Client: What are we starting with, and how does it sit?

The target, a putative glyoxylase: MGIAGKMTASMIHHVSLGVRDLSLSGAFYDAALGALGLRRVFEDATAVGYGLTDGEDLLCLKLRPDAAPPGPGFHLAFAAPSRAAVDAFHRAALRVGGSDNGAPGLRPEYEENYYAAFLIDPDGHRIEAVSKGPSD

The starting design, a 77-residue minibinder: MRRFYSEDPEDPAGYPEIELRYPDGRRETFYIRSAEELLAAVDNSDDPALRRLREDLESYDRLGLFSDDEWARRRAQ

Predicted complex (target, then binder):
């Protein structure tokens, strides 16, 4: 417990996305991020947070009646623990209001072992899950 | 280029936000109006907070934020 035991953490605490309907987007992100091993770690009437540890969200959905994605070219990528998790991310989200933006598969033109899937969420946010490990 | 704050009276509803947590526990929130604005601010900044954000954006640890053009460029490297 001495001073030598303190560690600096990543400065990005979390990212928040504006959503027009917390219930709809909550169902979408429960399915998509649940496939990647993330769960709700915070919620109230206007926000839902996802992460690995209570009180430490990686993604927060915030209720915004006029929610819109940012300008062109922006998307949000999540690390996936396996290629199977990338497959499940894509499959699960399509059942709960997601739109396909790129089926699971290798992108060797980008990087060896780059395996990714792409979705558009209910508010138009572009999201991706990517595994960079060797074949499962 | 001005910092983006969620507490700004002109804060447009719905834009994505990035919260930074400093080692001393202090928090700052930026929101993203466009990918071009974020990347320009990060690339041209001598602000310590924005330099740290740039490193985190590039890490791919758990979360990445990219424009489509920047995403393709980084993957080509």

Consultant: It has no dependable placement on the target. All structures and binding effects here are predictions, made by scoring modelled interfaces rather than by measurement.

Client: What comes of E19Q and L20I in the binder's first strand, with L63F in its third?

Consultant: Predicted binding is essentially unchanged, so the starting design remains the parent, the one we build on. In this variant, Q19 makes backbone hydrogen bonds to target H13 and H14, I20 meets target M11 and I12, and F63 lies against target I12, V15, L76 and F78. These plausible contacts bring no clear gain.

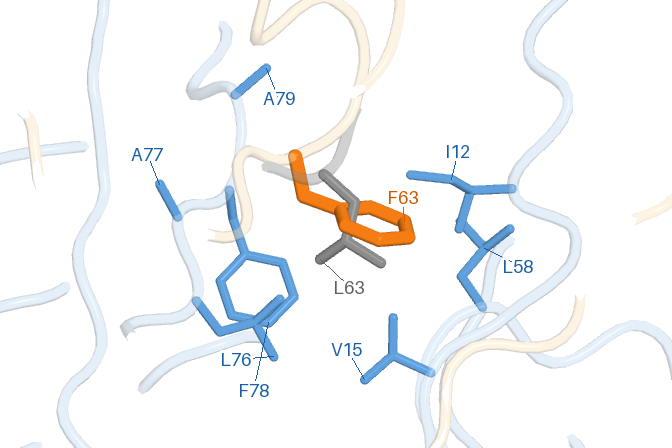
L63F near target I12, V15, L76 and F78, with the old side chain gray, the new one orange and target residues blue. Throughout, dashed lines are the polar contacts of just the one model drawn; only those that persist from model to model count as bonds in the text.

Client: And A49S, in the second helix?

Consultant: Predicted affinity holds about level. Serine adds a hydroxyl, but neither version docks reliably, so there are no contacts to compare. The parent stays.

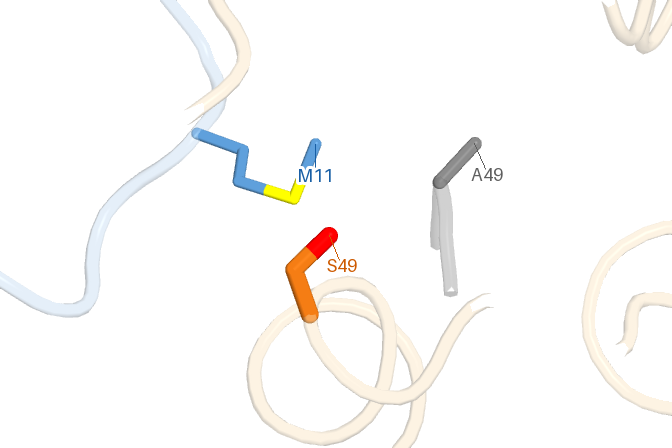
A49S near target M11, with the old binder overlaid on the new pose.

Client: Next, Y15L and D68S in loops, and R75I in the third helix?

Consultant: There is little change in predicted binding. Removing an aromatic ring and two charges leaves the placement just as uncertain, and none of the swaps is kept.

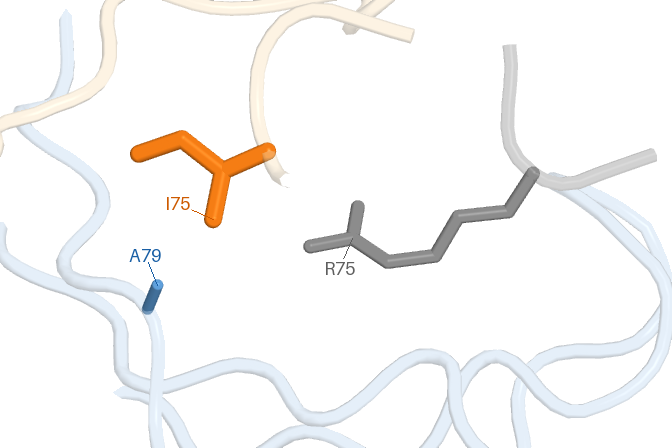
R75I near target A79, with the old binder superimposed on the new pose.

Client: How about I18W and Y22L, both in the first strand?

Consultant: Predicted affinity falls, and we keep the parent. Tryptophan adds bulk while leucine removes a ring, but without a trustworthy pose the contacts cannot explain the loss.

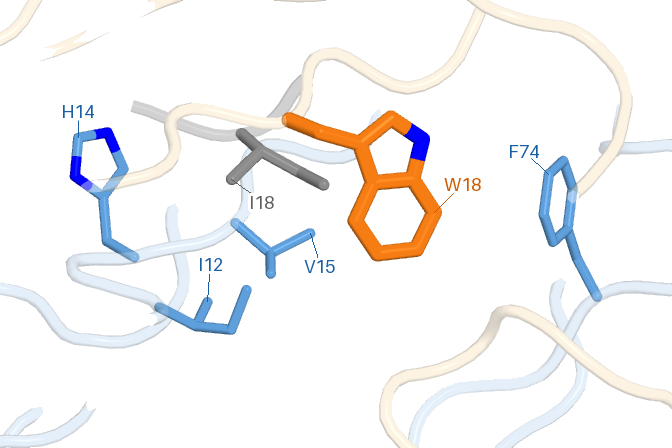
I18W beside target I12, H14, V15 and F74.

Client: What about L65E and S67T in the third strand, with D68Q just beyond?

Consultant: That variant is inferior by the score and is dropped. Replacing a hydrophobic leucine with a charge could be costly, though docking remains too uncertain to tell.

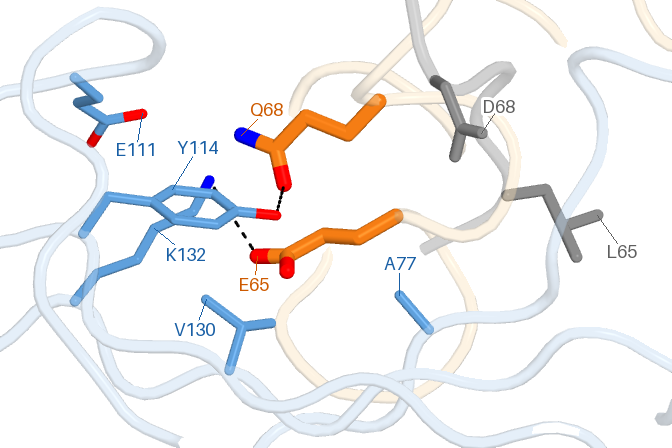
L65E and D68Q near target A77, Y114 and V130, with the old binder overlaid on the new pose.

Client: And P16V alone, in the first strand?

Consultant: Predicted affinity increases, making this the new parent. The binder now has a credible pose, with V16 nestled against target L17, P70 and F74. Proline restricts the backbone and lacks an amide hydrogen, whereas valine favors strands. It probably both regularizes the strand and fills a hydrophobic patch.

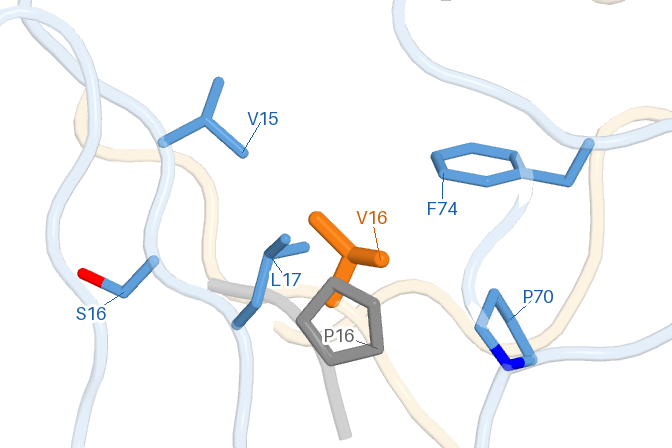
P16V among target L17, P70 and F74.

Client: From there, V16L, I18D and F66Y?

Consultant: Predicted affinity falls sharply, so all three are discarded. The parent has V16 in its patch, I18 against target I12, and the F66 backbone bonded to target H75; the variant no longer docks convincingly. Aspartate beside a hydrophobic side chain is a likely culprit, but the swaps are not separated.

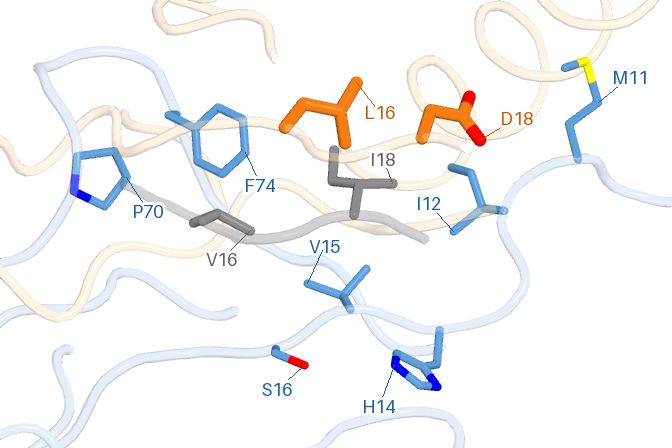
V16L and I18D near target I12, V15, P70 and F74, with the variant overlaid on the earlier pose.

Client: What happens with A13L, L20N and F66L?

Consultant: Predicted binding is greatly reduced, and the parent stands. The pose becomes unreliable. Binder A13 has no lasting contact to lose, but L20 covers target M11 and I12, which polar asparagine would suit poorly. The swap at 66, whose backbone pairs with target H75, may also contribute.

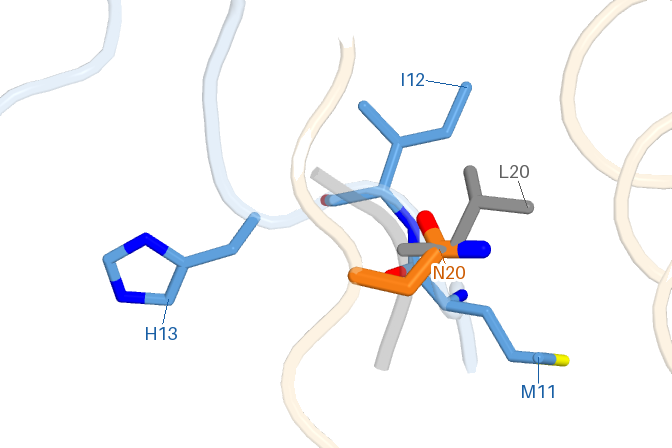
L20N beside target M11, I12 and H13.

Client: And E17T, in the first strand?

Consultant: Predicted affinity decreases, so glutamate stays. E17 lies along target S16, bonds to it through the backbone, and forms a salt bridge with target K62. With the shorter, branched threonine, the whole placement becomes doubtful, so we cannot say which lost contact matters.

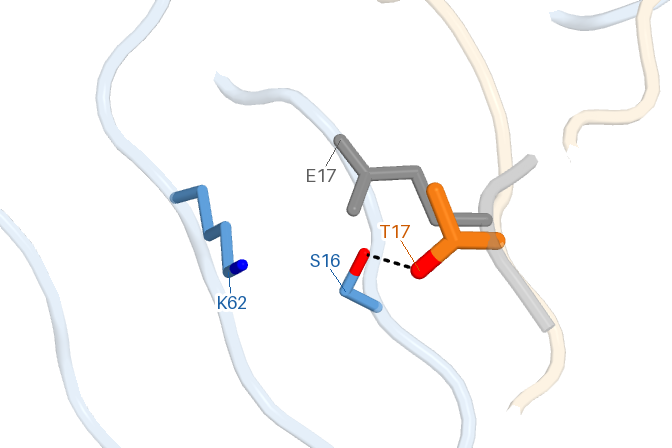
E17T near target S16 and K62.

Client: Now D11L in a loop, with R27K in the second strand?

Consultant: Predicted affinity rises, and both enter the parent. Neither old residue holds a consistent contact. L11 now rests against target S16, L17 and K62, while K27 only grazes target H13. The binder moves, adding a hydrogen bond from E17 to target S16 and contact between L50 and target M11, but separating I18 from target I12. Leucine's new nonpolar contact seems the likelier cause, though the swaps come together.

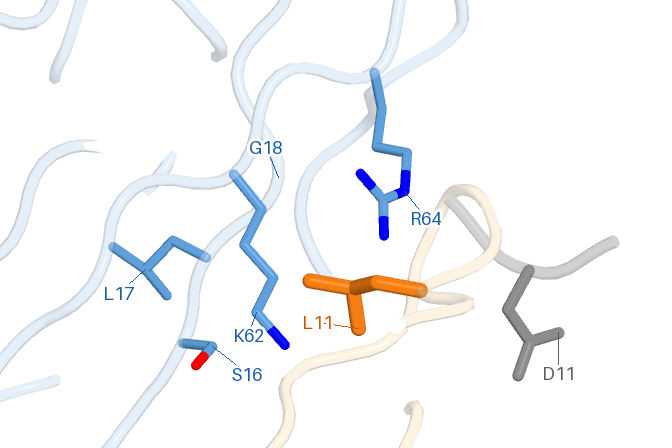
D11L near target S16, L17 and K62, with the old binder overlaid on the new pose.

Client: What of Y60L in a loop, with L63I and S67I in the third strand?

Consultant: Predicted binding is greatly improved, and this becomes the parent. Y60 hydrogen-bonds to target E111 and leans on target Y114; L60 instead lies over target A77, F78 and A79. Binder position 63 trades target I12, F74 and L76, plus backbone bonds to target H75 and A77, for target V15 and F78. Position 67 remains marginal.

As the binder resettles, I18 regains target I12, P23 meets target M11 and S34 meets target G71, while a few contacts go, including V16's with target P70. A better hydrophobic fit around target F78 is plausible, but no single swap can take the credit.

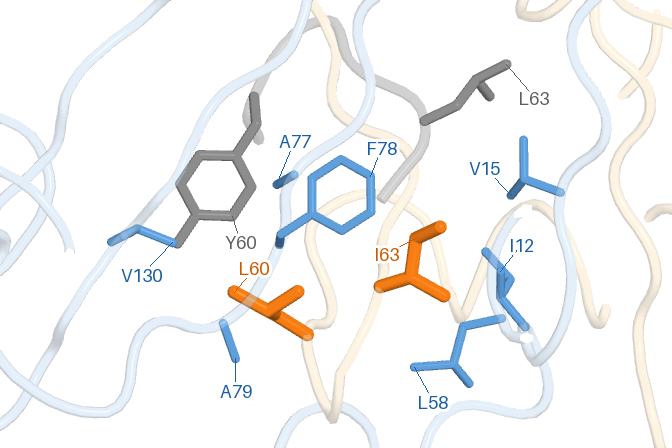
L63I and Y60L near target V15, A77, F78 and A79, with the old binder overlaid on the new pose.

Client: Suppose we take D61Q, in the same loop, with I63L?

Consultant: The result is far inferior by the score and is set aside. D61 hydrogen-bonds to the backbone of target S10, whereas Q61 merely brushes target G73. Leucine at 63 leaves target V15 and F78 for glancing contact with target H75 and A77. The binder slides, also losing contacts at target G71 and P72. Either the short aspartate or isoleucine's branching could be holding this segment in place.

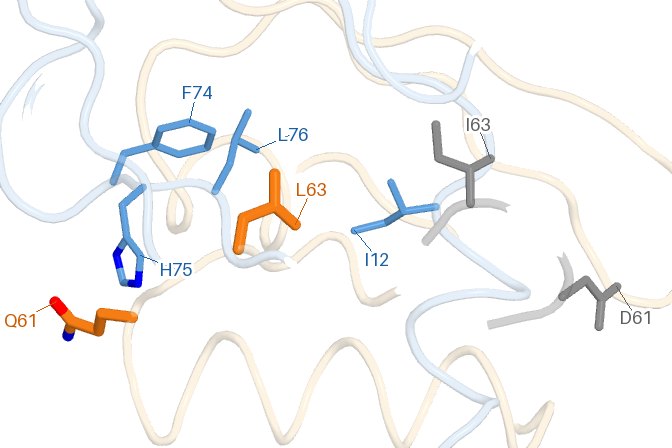
I63L and D61Q near target I12, F74, H75 and L76, with the old binder overlaid on the new pose.

Client: How does E17M fare?

Consultant: Predicted binding is about unchanged, and the parent is retained. Methionine keeps the backbone bond and close contact with target S16, losing the side-chain hydrogen bond and the salt bridge to target K62. The charge therefore looks dispensable in this parent.

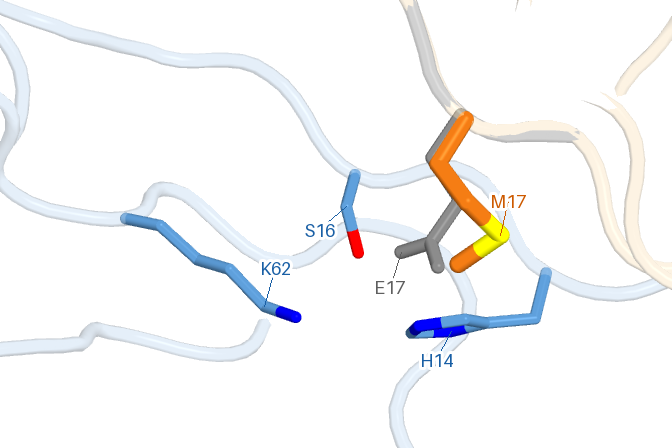
E17M near target H14, S16 and K62.

Client: And E17Q with F66Q, in the third strand?

Consultant: Predicted affinity hardly moves, so neither is adopted. Q17 preserves the contacts with target S16, without the salt bridge. Q66 keeps phenylalanine's backbone bond to target H75 and its fit against target H75 and A77, adding a hydrogen bond to target Y114. Gains elsewhere may offset losses, which include binder D68's salt bridge to target R126. A ring at 66 seems optional.

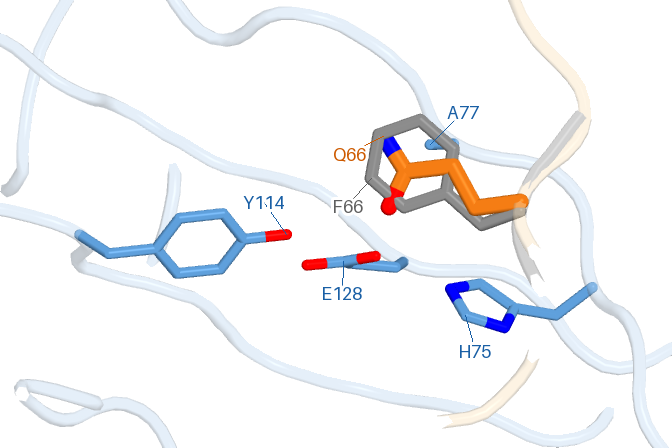
F66Q among target H75, A77, Y114 and E128.

Client: What do L11N and D69L, in the third helix, do?

Consultant: Predicted affinity drops steeply, and the parent stays. N11 gives up leucine's hold on target S16 and L17, and L69 loses aspartate's contact with target Y110. The binder repositions, pulling I18 from target V15 and breaking a hydrogen bond between E17 and target S16. This fits a preference for a hydrophobic residue at 11, although D69L may share the blame.

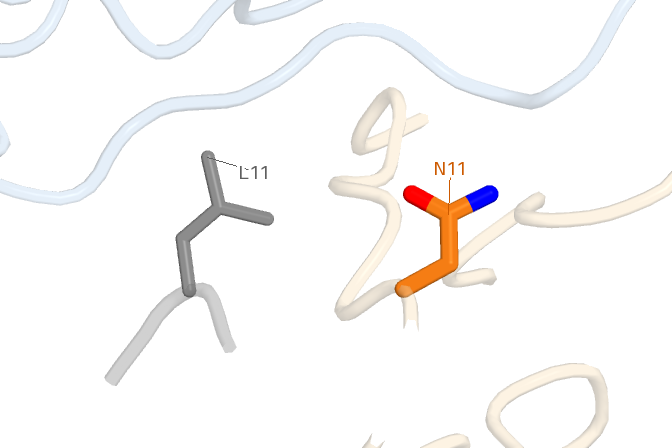
L11N, with the old binder overlaid on the new pose and no target residue near enough to draw.

Client: Then Y22R with F66L?

Consultant: Predicted binding is reduced, so both are left out. Y22 rests on target M11, while arginine finds no regular partner. L66 keeps the backbone bond to target H75 and contact with target A77, but its side chain leaves that histidine. Either loss could matter.

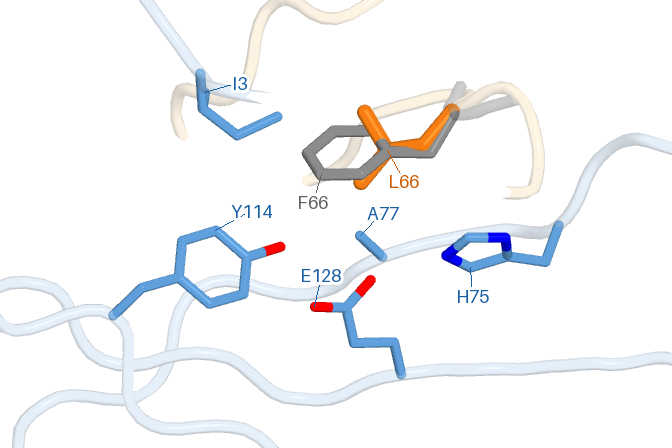
F66L near target H75, A77, Y114 and E128.

Client: And E58D, in a loop?

Consultant: The two designs are about equal by the score, and we keep the parent. E58 only skims target K6, and the shorter aspartate loses even that. A few contacts appear elsewhere with no clear benefit, suggesting this position is peripheral.

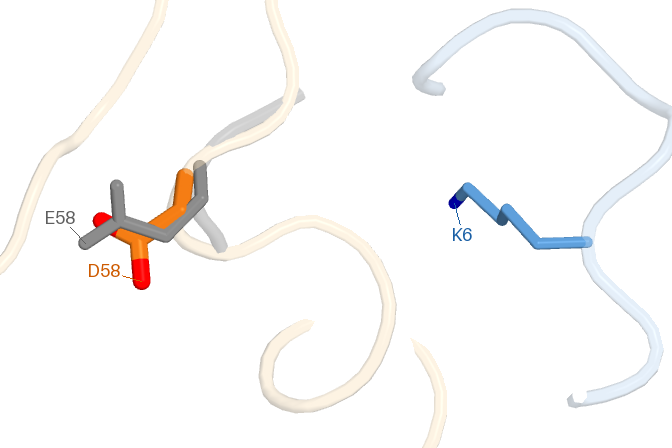
E58D near target K6.

Client: Which design is best overall?

Consultant: The one carrying D11L, P16V, R27K, Y60L, L63I and S67I. Its predicted binding is far better than the start's, and its interface is modelled with confidence.

Its sequence: MRRFYSEDPELPAGYVEIELRYPDGRKETFYIRSAEELLAAVDNSDDPALRRLREDLESLDRIGLFIDDEWARRRAQ

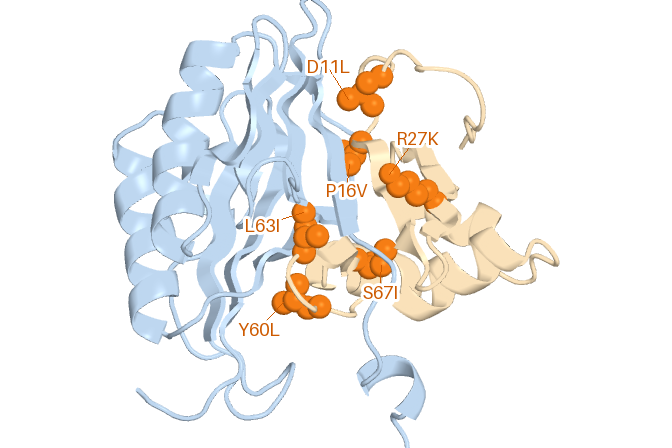
The final complex, with the target pale blue, the binder pale orange and side chains that differ from the start as orange spheres.

Client: So what does this target want from a binder?

Consultant: The predictions favor two binder strands making backbone hydrogen bonds along the target: E17, E19 and R21 with target S16, H14, H13 and M11, and G64 and F66 with target A77 and H75.

Around them, they favor hydrophobic binder side chains: L11 and V16 at target L17, I18 and L20 at target I12, Y22 at target M11, and L60 and I63 at target F78. P16V is the only gain traced to a single swap. Binder D61 and D68 supply polar contacts at target S10 and R126. Position 17 tolerates long side chains, charged or not, and 66 accepts glutamine.

They disfavor proline at binder position 16 and, in the earlier parent tested, threonine at 17. Less certainly, since these swaps come in groups, they argue against small polar residues at 11, 18 and 20, arginine at 22, and treating leucine and isoleucine as interchangeable at 63.